# Mutating a minibinder against a DUF2987 domain-containing protein

The target was a DUF2987 domain-containing protein from unclassified Roseateles.

Target sequence: MPIRASVLLSSSLLLAVAAQAVPNAQMPASKLFEAAAQLERLPSGERDAIALRHTLVSKTPGTVVKVWYQDQGQRVELPLRADGSFERPAGLAKPGFDPVVQADRPEDDLDLNIDLVAKVPDPRQFDYADLQRSATQMNGFIKRQAGMLSLLAPKVHSMVFRCASAAPPCALVVHLPEGAKTYKADAKGQIALRMSPELQRAQPKLTTEGQISAIVGDME

Starting binder sequence: LAEELRRELDRFLRERGLDDTIEFDVEIEVRDGRVTVRAILYLYSSLRPGRRLKRVRIDIEVDPDASEEEYELAILAAEFRAVFVLLYGRNRRR

Modelled complex:
């Protein structure tokens, strides 16, 4: 008896709540790009092998997200790539200019991610030392952001190679003295390479097959 | 030591405008003689009070015989790492 009555009351309440409009997402440009601004303050030798990758995607499959800000009453589009990635536009780097960045979707429909990524000279062919340099710069940035909390700060221990596409999948080839070792992307299109004393001693060359969209520092 | 690091974490969050938008739920799990400190970070909308936008979980294994301060440091470490995952990504797609 009570179970049937509870279901009916719950359904009526949920319908009434669902009628309310949900505001679209917005954020000050200074907040959105704060980490990128902090990174840019470092000397070039401490940041030239790393970057911050912004991605904004809808949680609703197939939805295109539009993002813009106002500059002197004029709508300026912030272009997102097909994968949702973007950089801070030059128009938002102006001193004293901190507009609200707006999207055409509610906050709870959006997934904003900011990743530390490696910049290697040639993503098709590079040295393990290039990844070590990126990891050192990532850890240096993390330590600067942590400040007095550095004792608690995580460290980058792996690099994750993200394939640009699931088909064809990408692969990483590590050229060791005892022979080449090939790592194929997993079902998520990712290849994790754990940084290790063994790889540090070997100093292998690395090559990739397929297209890599990012080399991301993994702090787990 | 742990009290100072707690104050520093609170300051870190305030400087980044996160003190009013995140909440931690900390659990201690005992299983098969292993102790795990779990921090769950919830990110809330500033536009819609009570609306959760993101959830981050960090587990840290702790010696069952650890001191009270060592447990507090593990809690702080789990919370701080959750903040770093929020800010700079875990770097594996979910």
């Amino acid at each position: 008896m009570p179970i049937r009555a509870s279901v009916l009351l719950s359904s009526s309440l949920l319908l009434a709540v669902a009628a309310q409009a949900v505001p679209n997402a917005q954020m000050p440009a200074s907040k959105l790009f704060e980490a990128a601004a902090q990174l840019e303050r470092l000397p070039s030798g401490e940041r030239d092998a790393i970057a911050l990758r912004h991605t904004l995607v809808s949680k609703t499959p197939g939805t295109v997200v539009k993002v813009w800000y106002q500059d002197q009453g004029q709508r300026v589009e912030l272009p997102l790539r097909a994968d949702g990635s973007f950089e801070r536009p030059a128009g938002l780097a102006k001193p004293g200019f901190d507009p609200v960045v707006q999207a055409d979707r509610p906050e709870d429909d959006l997934d904003l991610n900011i990743d530390l990524v490696a910049k290697v000279p040639d993503p098709r062919q590079f040295d393990y030392a290039d990844l070590q340099r990126s990891a050192t710069q990532m850890n240096g940035f993390i330590k600067r952001q942590a400040g007095m909390l550095s004792l608690l700060a995580p460290k980058v221990h792996s690099m994750v190679f993200r394939c640009a596409s699931a088909a064809p999948p990408c692969a990483l080839v590590v050229h060791l003295p005892e022979g080449a070792k090939t790592y194929k992307a997993d079902a998520k299109g990712q290849i994790a390479l754990r940084m290790s004393p063994e790889l540090q001693r070997a100093q292998p060359k690395l090559t990739t097959e397929g297209q890599i969209s990012a080399i991301v520092g993994d702090m787990e | 030591l742990a009290e100072e690091l707690r104050r520093e974490l609170d300051r870190f969050l305030r400087e980044r405008g996160l003190d009013d938008t995140i909440e931690f739920d900390v659990e201690i799990e005992v299983r098969d003689g292993r102790v795990t400190v779990r921090a769950i970070l919830y990110l809330y909308s500033s536009l819609r009070p009570g609306r959760r936008l993101k959830r981050v979980r960090i587990d840290i294994e702790v010696d069952p015989d650890a001191s009270e301060e060592e447990y507090e440091l593990a809690i702080l470490a789990a919370e701080f790492r959750a903040v770093f995952v929020l800010l700079y990504g875990r770097n594996r797609r979910r």

All structures and binding effects described here were predicted by computation, not measured in a laboratory.

## 1. R94L

The binder's terminal Arg94 lay near the like-charged target Lys188. With leucine there, computed binding was essentially unchanged, and the starting design remained the incumbent. Leu94 only grazed Lys188, so the repulsion it removed had probably cost little.

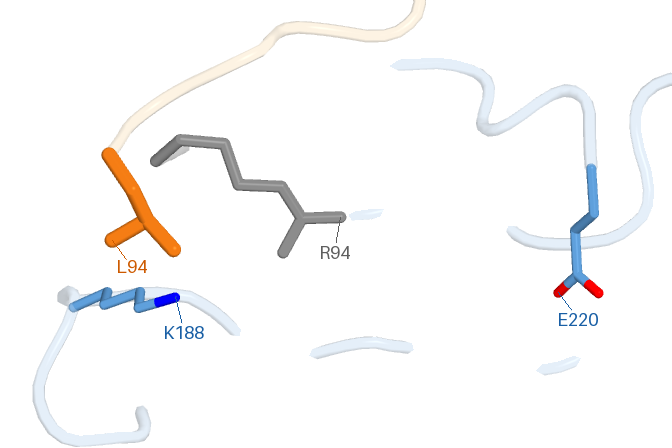
R94L beside target Lys188 and Glu220, with the old side chain in gray, the new one in orange and target residues in blue. Here and below, any dashes link polar atoms that lie close in one sampled model; the text counts only contacts that most of the models share.

## 2. R51M

Arg51, in a binder loop, lay against target Asp108 and formed a salt bridge with it. The methionine mutant performed about equally in silico and was set aside. Met51 packed against target Val22, Glu107 and Asp108, a broader contact that may have offset the lost charge pair.

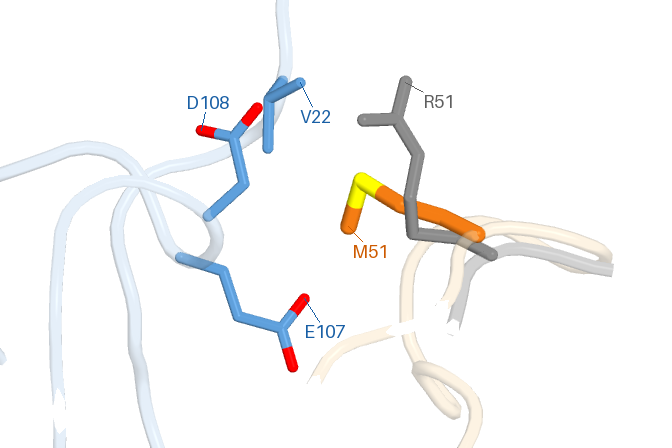
R51M with target Val22, Glu107 and Asp108.

## 3. R90Y

Arg90, in the binder's C-terminal loop, only brushed the target stretch from Gly217 to Glu220. Tyrosine gave a better predicted binder, which became the incumbent.

Tyr90 packed against target Val160, Arg162, Gln190, Val216 and Asp218 and hydrogen-bonded to Gln190. Nearby, binder Val85 reached target Met219, and binder Tyr88 reached target Leu116. A flat ring with a polar tip likely suited this mixed strand surface, and it removed a positive charge from the vicinity of target Arg162.

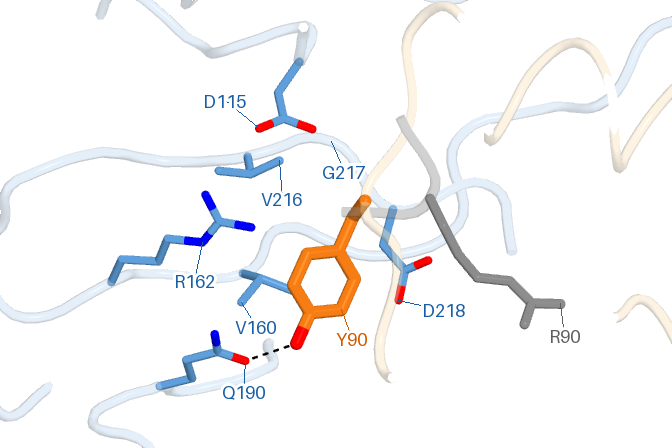
R90Y among target Val160, Arg162, Gln190, Val216 and Asp218.

## 4. G89I

Gly89, just beyond the binder's second helix, made glancing contact with target Ile114, Asp115 and Met219. Computed binding went down with isoleucine, and the mutation was dropped.

Ile89 reached target Leu116, Ile142 and Met219, but the binder shifted. Its Tyr88 lost a backbone hydrogen bond to target Leu116, its Tyr90 left target Val160, and its Phe84 left target Ala146. The branched side chain probably made room for itself at its neighbors' expense.

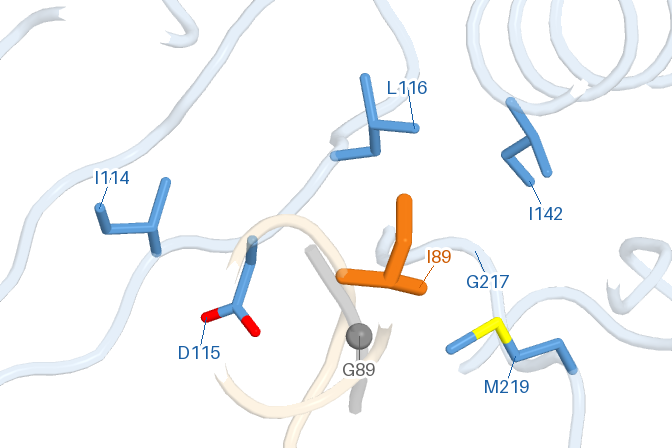
G89I with target Ile114, Asp115, Leu116, Ile142 and Met219.

## 5. L87Q

Leu87, on the binder's second helix, scarcely reached target Ile114. Glutamine left predicted affinity about level and was not kept. Gln87 stayed just as peripheral, which may explain why polarity mattered little.

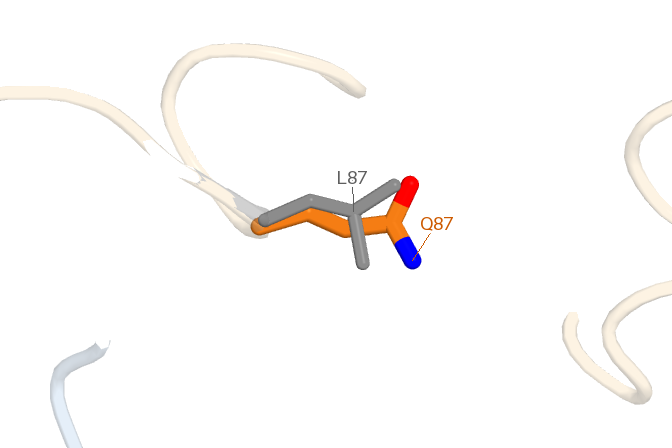
L87Q, with no target residue close enough to be drawn.

## 6. L5Q

Leu5, on the binder's first helix, rested against target Leu149. Changing it to glutamine brought no clear predicted gain or loss, and the incumbent stood. Gln5 packed against target Leu149 and Leu152, suggesting that its methylene groups could substitute for leucine at this patch.

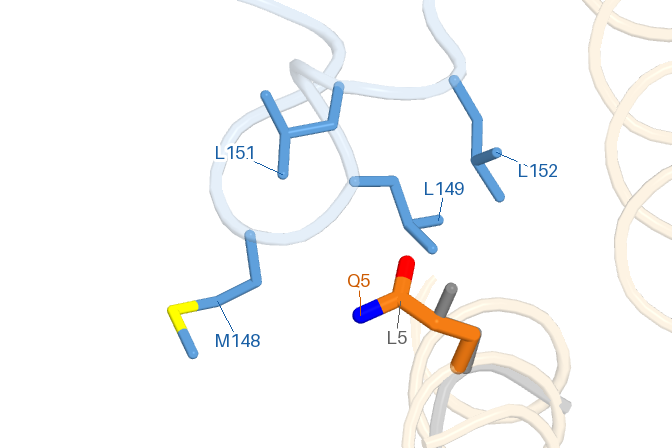
L5Q near target Met148, Leu149, Leu151 and Leu152.

## 7. F84M

From the binder's second helix, Phe84 contacted target Ile142, Gln145, Ala146 and Pro154. The methionine mutant outperformed the incumbent in silico and replaced it.

Met84 retained Ile142 and Pro154 but added no partners, so the contacts alone did not explain the gain. A flexible nonpolar chain may have fitted against the target helix more easily than a rigid ring.

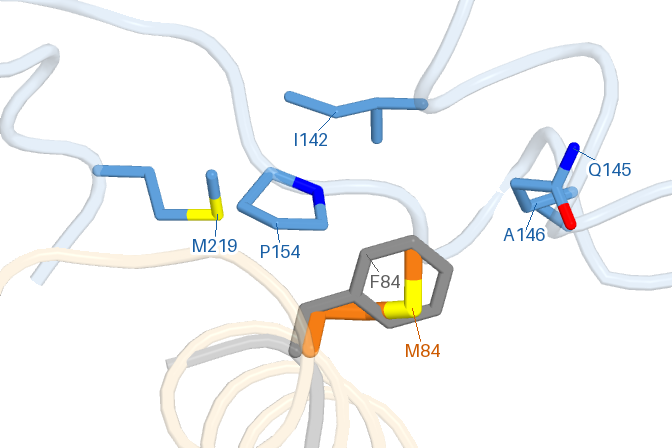
F84M with target Ile142, Gln145, Ala146, Pro154 and Met219.

## 8. L5K/Y88D

Binder Leu5 touched target Leu152 in the incumbent. Binder Tyr88 packed against target Ala35, Leu116, Phe141 and Gln145, with a hydrogen bond to Gln145 and a backbone one to Leu116. Predicted affinity decreased sharply in the double mutant, which was discarded.

Lys5 and Asp88 made only faint contacts, the binder moved, and its Tyr90 lost target Val160 and Gln190. Putting a short, charged side chain into the largely hydrophobic site of Tyr88 seemed the likelier cause, although neither mutation was tested alone.

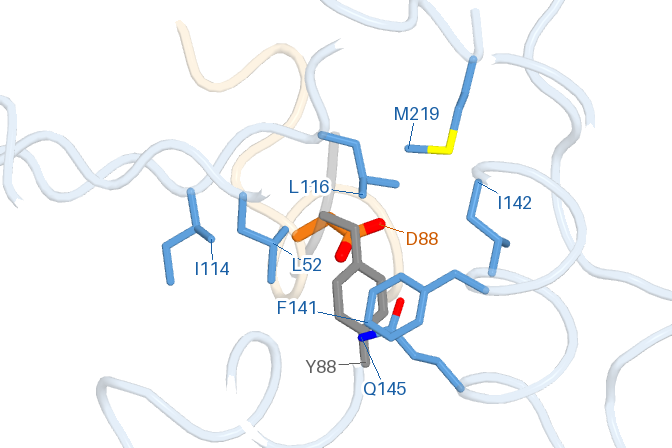
Y88D among target Ile114, Leu116, Phe141, Ile142, Gln145 and Met219.

## 9. L47V/F80L

Leu47, in a binder loop, touched target Pro23, while Phe80, on the second helix, covered target Ala146, Leu149, Leu152 and Ala153. Together the mutations produced a predicted gain, and both entered the incumbent.

Val47 kept Pro23, and Leu80 kept Leu149 and Leu152. Binder Leu5 and Ala77 gained contact with target Leu149 and Leu152, respectively, and binder Arg16 hydrogen-bonded to target Gln145. The smaller residue at 80 may have let both binder helices settle closer, but its effect could not be separated from that of Val47.

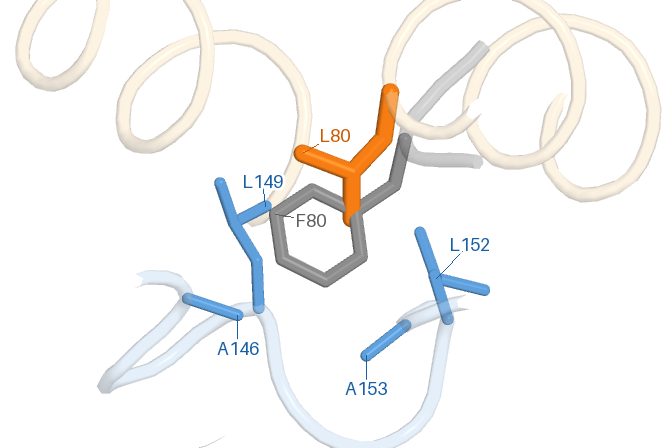
F80L with target Ala146, Leu149, Leu152 and Ala153.

## 10. G89R

Binder Gly89 lay lightly against target Ile114, Asp115, Gly217 and Met219. Arginine made a far poorer predicted binder and was rejected.

Arg89 formed a backbone hydrogen bond with Ile114, as glycine had in the starting design, but no salt bridge with Asp115. Binder Tyr88 lost target Ala35, and binder Tyr90 lost its backbone bond to target Gly217. Since isoleucine had also fared worse, this turn probably needed glycine's small size or backbone freedom.

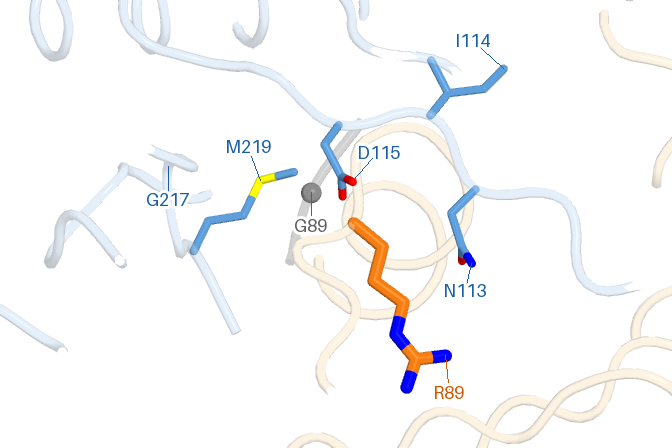
G89R with target Asn113, Ile114, Asp115, Gly217 and Met219.

## 11. D25Y

Asp25, on the binder's first strand, had no persistent target contact. Computed binding held roughly steady with tyrosine, which was not adopted. The ring found no lasting partner either.

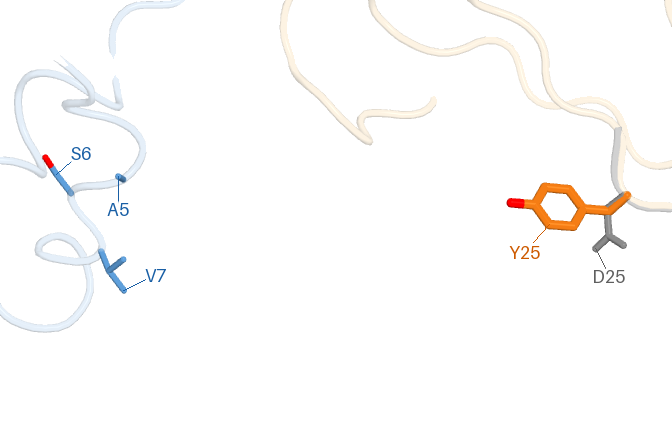
D25Y with target Ala5, Ser6 and Val7.

## 12. V26I

The neighboring binder residue, Val26, also lacked a stable contact with the target. The isoleucine mutant was a comparable predicted binder, so valine stayed. Ile26 remained outside the interface, and the hydrogen bond between binder Arg16 and target Gln145 disappeared without evident cost.

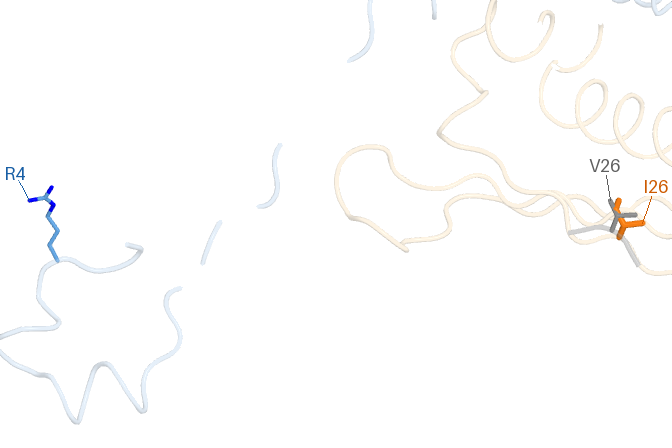
V26I with target Arg4.

## 13. L80Y

Binder Leu80 sat against target Leu149 and Leu152. The tyrosine mutant underperformed by a wide margin in silico, and leucine was retained.

Tyr80 also reached target Ala153, but the binder changed position, separating its Leu5 from target Leu149, its Met84 from target Gln145 and its Ile58 from target Glu220. Phenylalanine had been accommodated here earlier, so the ring alone was an unlikely explanation. The hydroxyl may have been too long or too polar for this nonpolar site, particularly alongside the mutations acquired since the start.

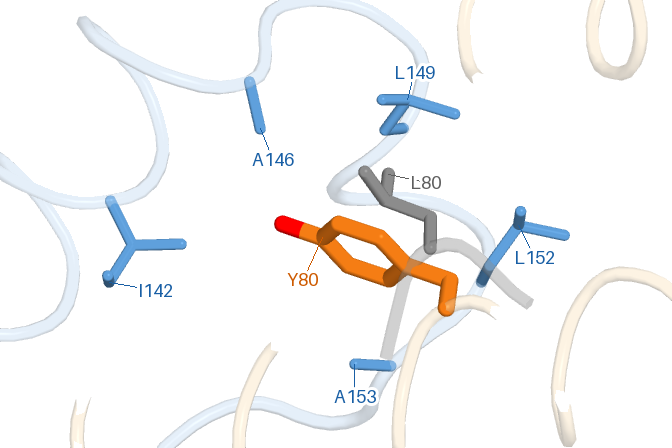
L80Y with target Ile142, Ala146, Leu149, Leu152 and Ala153.

## 14. I58T

Ile58, on the binder's third strand, leaned on target Glu220. Predicted affinity hardly moved with threonine, and the incumbent was kept. Thr58 had no steady partner, implying that the lost contact had contributed little.

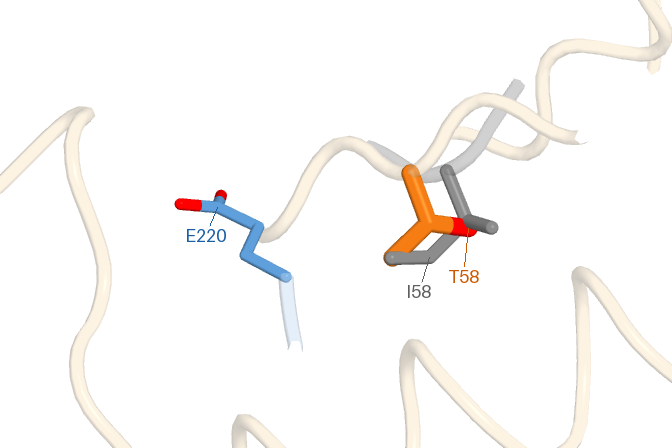
I58T near target Glu220.

## 15. L53K

Leu53, on the same binder strand, packed against the acidic target pair Glu107 and Asp108. The lysine mutant roughly matched the incumbent in silico and was not carried forward.

Lys53 formed a salt bridge with Glu107 but stopped packing against Asp108. Binder Ser45 switched its hydrogen bond from Glu107 to Asp108, binder Ser46 bonded to Glu107, and binder Val47 left target Pro23. These exchanges apparently balanced out.

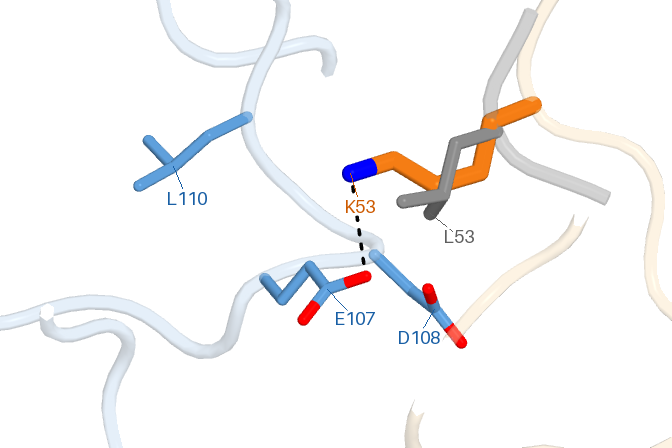
L53K with target Glu107, Asp108 and Leu110.

## The resulting design

The best design overall was mutant 9, carrying L47V/F80L/F84M/R90Y. It was a far better predicted binder than the starting design, with a confidently modelled interface.

Final binder sequence: LAEELRRELDRFLRERGLDDTIEFDVEIEVRDGRVTVRAILYLYSSVRPGRRLKRVRIDIEVDPDASEEEYELAILAAELRAVMVLLYGYNRRR

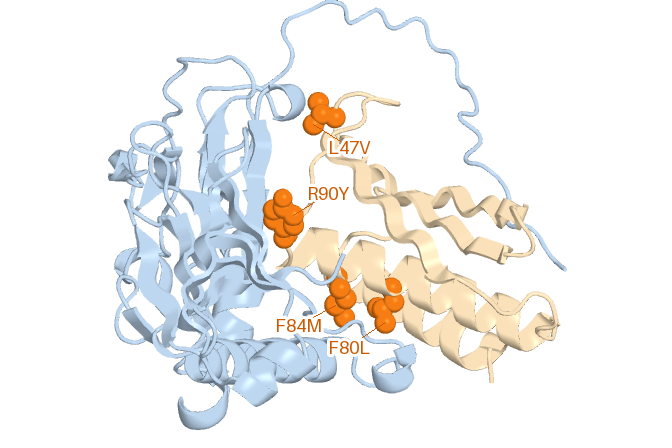
The final complex, with the target in pale blue, the binder in pale orange and the side chains that differ from the start as orange spheres.

## What the predictions favored

The predictions favored nonpolar side chains of moderate size against the target surface from Ile142 to Pro154. Methionine served at binder position 84, and leucine, introduced together with Val47, served at 80. Binder Leu5, Leu9 and Phe12 completed the cover over target Leu149.

Tyrosine was favored at binder positions 88 and 90, where it combined packing with hydrogen bonding. Tyr88 lay against target Ala35, Leu116 and Phe141 and bonded to Gln145, while Tyr90 covered target Val160, Arg162 and Val216 and bonded to Gln190. Glycine between them appeared to let both keep their backbone bonds to the target.

Basic binder residues met the target's acidic ones: Arg48 and Arg51 paired with Asp108, Lys54 and Arg93 with Asp111, and Arg92 with Asp218 and Glu220. However, removing a salt bridge at 51 or adding one at 53 barely altered computed binding, as did the single mutations at 5, 25, 26, 58, 87 and 94.

The predictions argued against bulky side chains at binder position 89, tyrosine at 80 and, less certainly, aspartate at 88. New contacts at one position were a poor bargain when neighboring residues lost their hold on the target.